Replacing residues in a minibinder against an Lcl C-terminal domain

The target was an Lcl C-terminal domain-containing protein from Nitrospinota.

Target sequence: MTRKSHFVILRNNVTKNLGVVQRSPFLLDITMSAQNRFHDNPSGVITDTKNNKHWLPKDSWGDLGQWRNYDEALAYVRLMNQVYAGGFCNWRLPTKQEAENFYDADLTQIDWNGEVVHIHTLFVTKCANFMWLKETNDKDEVGRINLRNGEVEFVDRNTQEHQSARLVRDIKA

Starting binder sequence: DDEEELEAREEEARRELDAALERLEGSDDPDDLELPIAFVRAQVEYYEAHGGRPEDDSASDKDRAIDARRNLAVLEYREALRQ

Modelled complex:
């Protein structure tokens, strides 16, 4: 959510000006938040340094080339744990809040259909535009987030087209 | 011809992949490595055949094949340790 319109990436160090790069704590915080929040690792997992989480770099669409309904997404979670993806075995679907933190309207990437999604460029491109969440309701509906606009909604668990699993884990403190 | 043979092999590999996935999804035993191994072997077969097409942008299928081979190695190692 931080401020798209107020992100002044350090303006060009224009040599004809006074030549002083303004380094206020506020500008550094904005720049660090936008550019350095996510950190890649040699194992391929991506660290969200703000929320102390690991994410897998691909979703199930990127990994399998197939859409996943909810039950298929749960099977994908089991498989990723069985194969120790990234060297870990405590992967899960994200909560609504984690997905809302993963989405950032100031970030721009491309989904499977060439449309804009709002996730960090460290994640593998051409992902699904819908991502399953951990939350369910009493109607056999499951939460999903639309990565194109950040909207969360509950839908039939058998919905398959354009759905994916993208997995997150708690980093033990 | 070679293209028809590749398509037939790819279609068979897809059917085997789908069947292996269905069997895997029908089990929730986290200690069973046989079904995961069968599925990941089917992934290797499918993605290596699919990524071999000359006119494809096959980079993502090649990456999927590499990932599947790594996952298979993990599963096979774990299976060997259980014996």
């Amino acid at each position: 959510m931080t401020r798209k319109s107020h992100f002044v990436i350090l303006r060009n160090n224009v040599t004809k000006n006074l030549g002083v790069v303004q380094r206020s704590p506020f500008l550094l915080d904005i720049t660090m938040s936008a550019q350095n929040r996510f950190h890649d690792n040699p194992s391929g997992v991506i660290t969200d340094t703000k929320n102390n989480k690991h994410w897998l770099p691909k979703d199930s669409w990127g990994d399998l080339g197939q859409w996943r309904n909810y039950d298929e997404a749960l099977a994908y979670v089991r498989l990723m744990n069985q194969v120790y993806a990234g060297g870990f075995c405590n992967w899960r679907l994200p909560t609504k809040q984690e997905a809302e933190n993963f989405y950032d309207a100031d970030l721009t990437q491309i989904d499977w259909n060439g449309e804009v999604v709002h996730i960090h460029t460290l994640f593998v491109t051409k992902c699904a535009n819908f991502m399953w969440l951990k939350e369910t309701n009493d109607k056999d509906e499951v939460g999903r987030i639309n990565l194109r606009n950040g909207e969360v909604e509950f839908v039939d668990r058998n919905t398959q087209e354009h759905q994916s699993a993208r997995l997150v884990r708690d980093i033990k403190a | 011809d070679d293209e028809e043979e590749l398509e037939a092999r790819e279609e068979e590999a897809r059917r085997e992949l789908d069947a292996a996935l269905e069997r895997l999804e029908g089990s929730d035993d986290p200690d069973d490595l046989e079904l995961p191994i069968a599925f990941v072997r089917a992934q290797v077969e499918y993605y290596e055949a699919h990524g071999g097409r000359p006119e494809d942008d096959s980079a993502s299928d090649k990456d999927r094949a590499i990932d599947a081979r790594r996952n298979l190695a993990v599963l096979e190692y774990r299976e060997a340790l259980r014996q």

Nothing here was measured in a lab: all structures and binding effects are computational predictions.

The first step was L24F, and once it was in the sequence, predicted affinity was higher. In the binder's first helix, L24 had only grazed the target's R78 and L79. Phenylalanine packed against both, reached A75 as well, and made a backbone hydrogen bond to the target's R78. The larger ring probably covered a patch of target helix, including the greasy stem of that arginine, that leucine had left mostly open. This variant became the template, the design on which the next replacements were made.

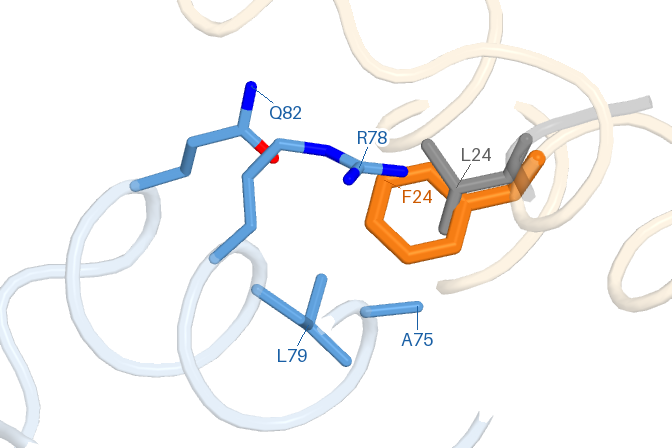
L24F beside the target's A75, R78, L79 and Q82, with the old side chain in gray, the new one in orange and target residues in blue. Throughout, dashed lines are the polar contacts of just the one model drawn; the text goes by what most predictions agree on, which may be fewer bonds.

Next came N71H, and here the deal was that the variant was predicted to bind about the same. The binder's N71, in its third helix, rested on the target's V83. Histidine kept that contact and added the target's M80, with no apparent benefit, so the template kept its asparagine.

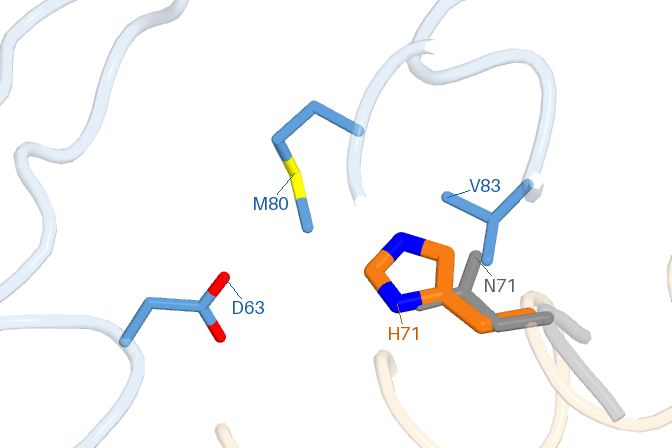
N71H with the target's D63, M80 and V83.

Under D32Y+L75V, the modelled interface became much weaker. The binder's loop residue D32 had made a backbone hydrogen bond to the target's Q82, which tyrosine hardly touched. In the third helix, L75 had packed on the target's Q82 and V83, while the shorter valine only brushed V83. The binder shifted, losing the packing of F24 on the target's A75 and the backbone hydrogen bonds from S27 and P30 to the target's R78 and Q82. Either replacement could have loosened this region, and both were dropped.

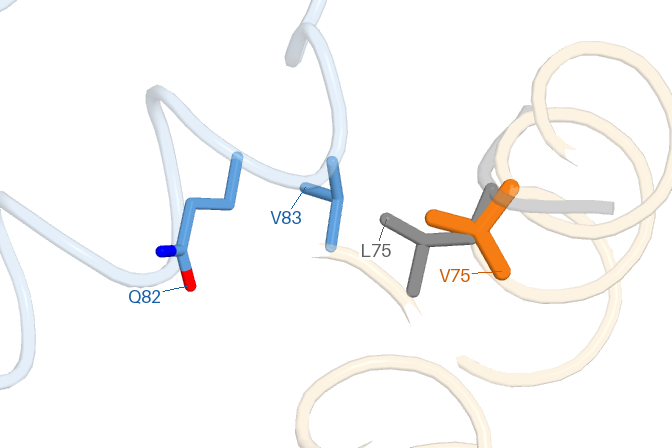
L75V near the target's Q82 and V83, with the old binder laid onto the new pose.

With R14I, the design looked like a far worse binder than the template in the prediction. R14, in the binder's first helix, had only skimmed the target's L64 and Q66. The variant settled into a different pose, with isoleucine against the target's F7, and was discarded. Such light original contacts did not explain the loss. Arginine may have helped stabilize the helix, or an exposed hydrophobic residue may have encouraged another way of docking.

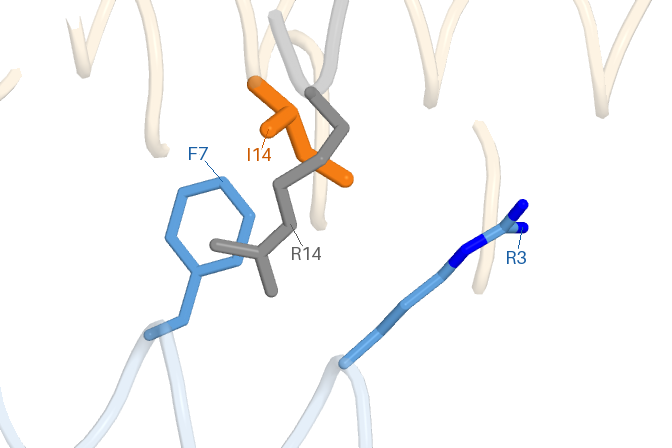
R14I near the target's R3 and F7, with the old binder laid onto the new pose.

Predicted binding under L17F was preserved. In the binder's first helix, L17 had no steady contact with the target, and phenylalanine just reached the target's L64 and Q66. A glancing touch presumably buried too little surface to matter, and the template stayed as it was.

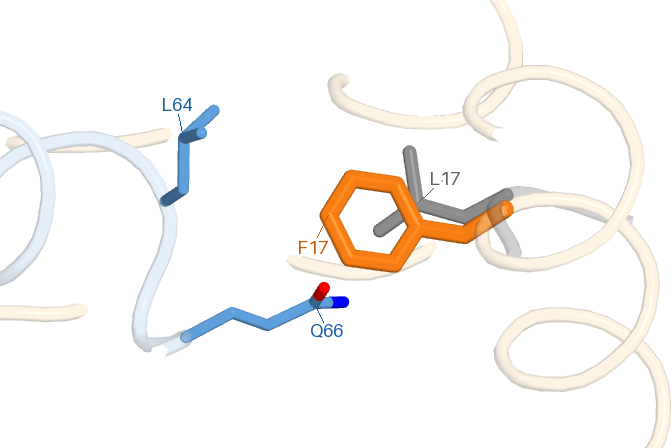
L17F beside the target's L64 and Q66.

Once R14Y+D32Q was in the sequence, expected affinity was far lower. The binder could no longer be placed with confidence, so there was no telling what became of R14's light contacts or D32's backbone bond to the target's Q82. The pair was rejected. Since R14I had done badly alone, losing the arginine was a plausible cause, though D32Q could have contributed.

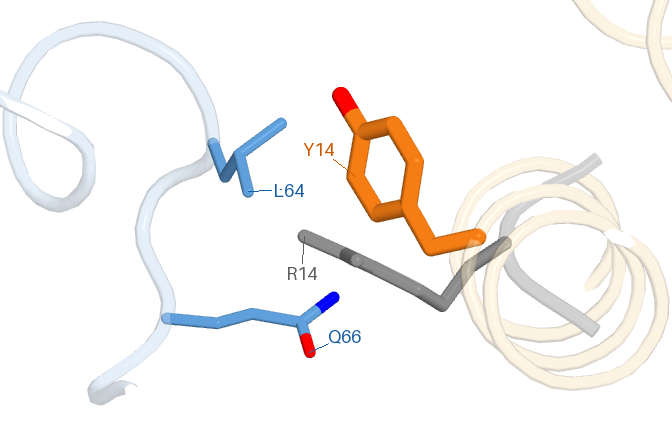
R14Y near the target's L64 and Q66, with the variant laid onto the earlier design's pose.

The following step, L21Y+E25V, gave a variant predicted to bind the target about as well as the template. Both positions lay in the binder's first helix. L21 had barely met the target's Q66 and R68, whereas tyrosine packed on R68 and E72. Valine at 25 gave up a salt bridge to the target's R68, removed a negative charge near its E72, and packed on E72 and A75. The target's L64 also traded contact with the binder's F39 for the binder's R64. Gains and losses may have cancelled, and neither replacement was kept.

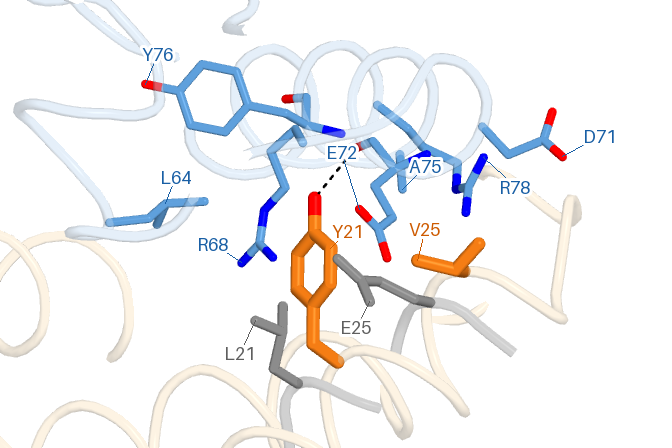
L21Y+E25V among target residues including R68, E72 and A75.

Under R14L+P36K, the computed interface became far weaker. The binder's R14 had lightly touched the target's L64 and Q66, and P36, in the second helix, had done the same with L79 and Q82. No reliable pose emerged to show new contacts. Lysine put a charge near a hydrophobic patch, but the missing R14 might have been enough by itself. The template was unchanged.

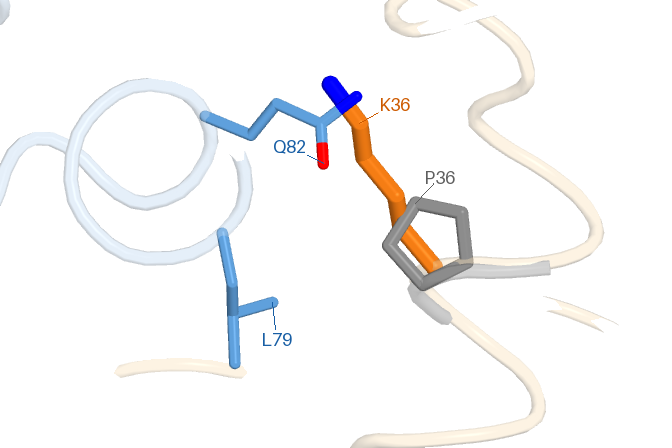
P36K near the target's L79 and Q82, with the variant laid onto the earlier design's pose.

The L17F+L21Y variant looked neither better nor worse than the template in predicted binding. The binder's F17 now packed on the target's Q66, where leucine had made no steady contact. Y21 went well beyond leucine's light touch, packing on the target's R68, E72 and A75 and hydrogen bonding to the backbone of E72 and Y76. However, the binder's E25 lost its salt bridge to R68. Tyrosine may have taken one interaction at the expense of another, and the pair was set aside.

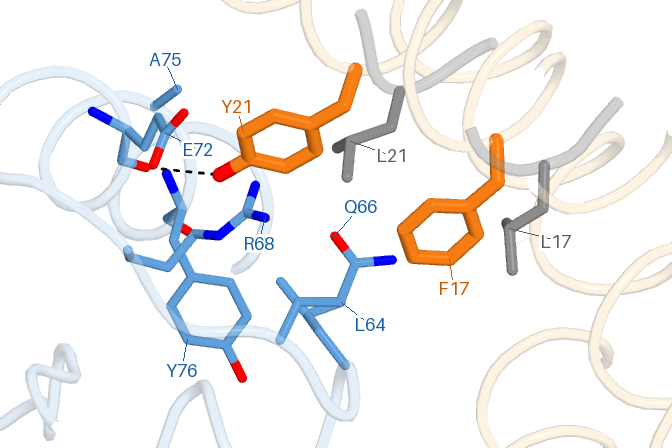
L17F+L21Y with target residues including Q66, R68, E72, A75 and Y76.

Modelled binding under D67E was maintained. The binder's D67, in the third helix, formed a salt bridge with the target's K58, and glutamate formed it too. The flexible lysine could presumably meet an acid of either length. The template retained aspartate.

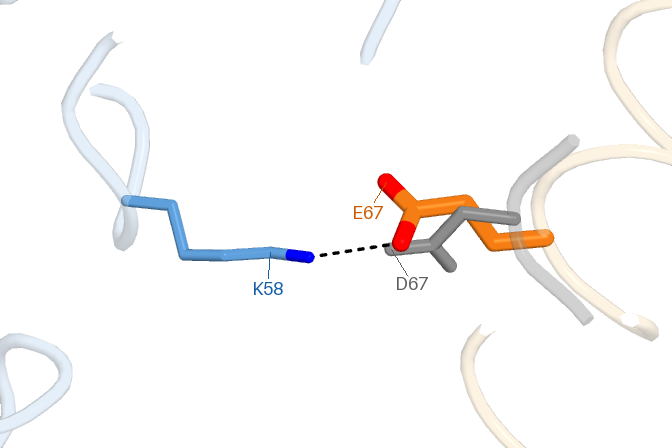
D67E and the target's K58.

Once D32E was in place, predicted affinity was essentially unchanged. Glutamate in this binder loop made the same backbone hydrogen bond to the target's Q82 as aspartate had. Keeping the charge and adding one carbon apparently left the loop undisturbed, and the replacement was not adopted.

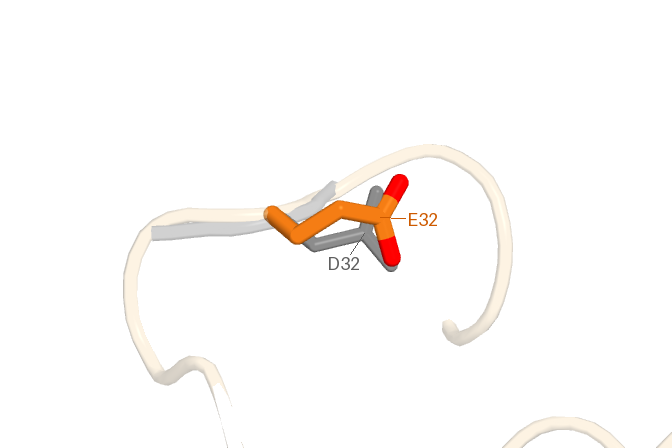
D32E, with no target residue close enough to be drawn.

As for L21Q+D57E, this variant was predicted to bind the target better. In the binder's first helix, glutamine turned L21's faint contacts into a hydrogen bond with the target's Q66. The binder's loop residue D57 had grazed the target's K126, while glutamate had no steady contact. Elsewhere, the binder's D18 lost its own hydrogen bond to Q66, and F39 came off the target's L64. An amide plausibly suited this polar edge better than leucine, but neither replacement was tried alone, so the gain belonged to the pair. Both joined L24F in the new template.

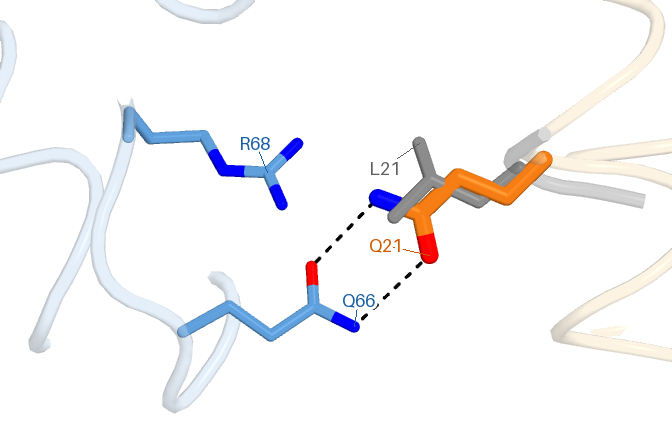
L21Q beside the target's Q66 and R68.

Under I37A, the predicted interface became neither stronger nor weaker. Neither side chain at this position in the binder's second helix made steady contact with the target, which probably explained the indifference. The template kept isoleucine.

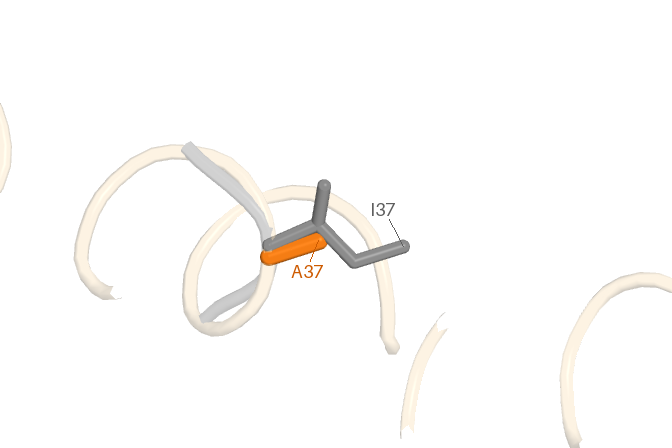
I37A, with no target residue near enough to be shown.

The F24L+D67E variant looked like a much worse binder than the template in the model. The binder's F24 had packed on the target's A75, R78 and L79, and D67 had paired with its K58, but the variant had no trustworthy pose. Since D67E had been neutral on the previous template, losing the ring was the likelier cause. Still, the starting design had docked with leucine at 24, so the other replacements may have played a part. The pair was dropped.

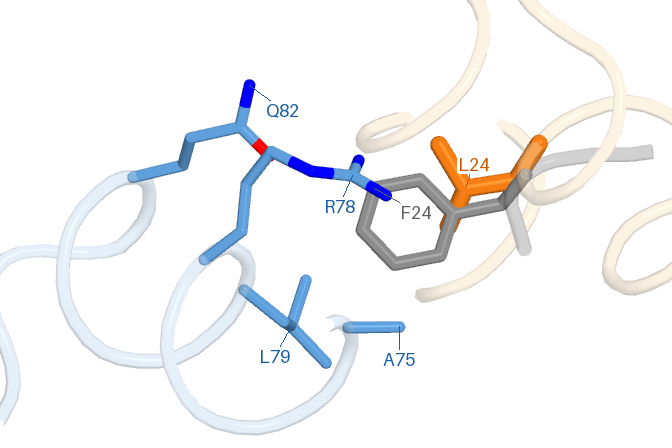
F24L near the target's A75, R78, L79 and Q82, with the variant laid onto the earlier design's pose.

Computed binding under L35A+S60E was preserved. Position 35, in the binder's second helix, had no steady target contact with either side chain. In the third helix, serine at 60 had none either, and glutamate only brushed the target's K126. The opposite charges formed no salt bridge, and neither replacement was carried forward.

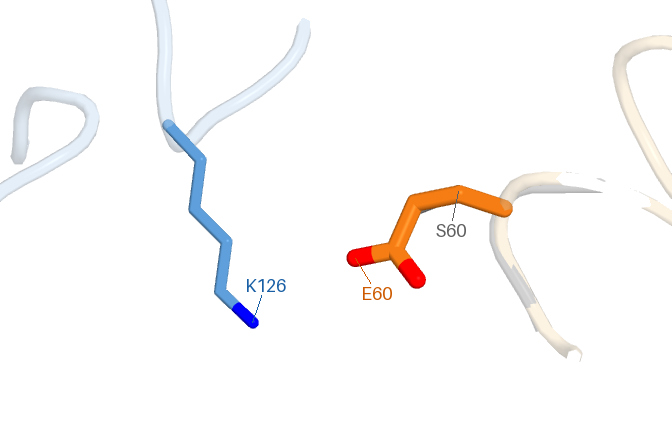
S60E near the target's K126.

The best design overall was therefore L21Q+L24F+D57E, which had a confidently modelled interface and was predicted to bind better than the start.

Final binder sequence: DDEEELEAREEEARRELDAAQERFEGSDDPDDLELPIAFVRAQVEYYEAHGGRPEDESASDKDRAIDARRNLAVLEYREALRQ

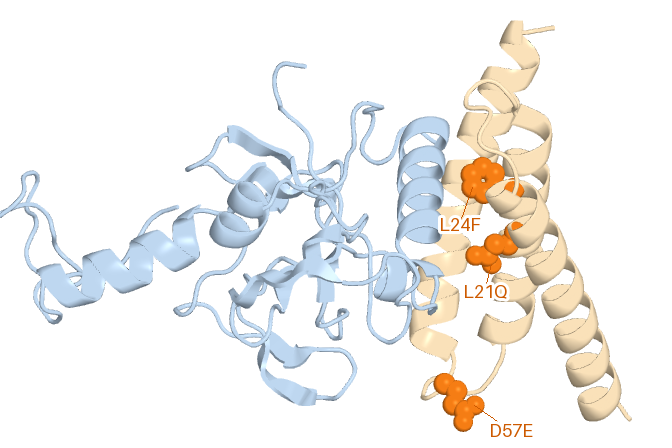
The whole final complex, with the target in pale blue, the binder in pale orange and the side chains that differ from the start as orange spheres.

For this target, the predictions favored covering the helix from A75 to V83 with hydrophobic side chains. The clearest case was phenylalanine at binder position 24, lying on the target's A75, R78 and L79. Alongside it, the binder's F39 packed on the target's L79, P36 on Q82, and N71, V74 and L75 on V83. Backbone hydrogen bonds from the binder's S27, P30 and D32 held the target's R78 and Q82, while binder arginines 64, 70 and 78 bonded to the target's backbone.

At the polar edges, the predictions favored glutamine at binder position 21 facing the target's Q66, at least together with E57, and accepted either acid at 67 facing K58. They gave no reward for aromatics at binder positions 17 and 21, or for histidine at 71. They argued against replacing the binder's R14, since every variant lacking it fared far worse despite its slight contacts, and against combining a bulky residue at 32 with a smaller one at 75.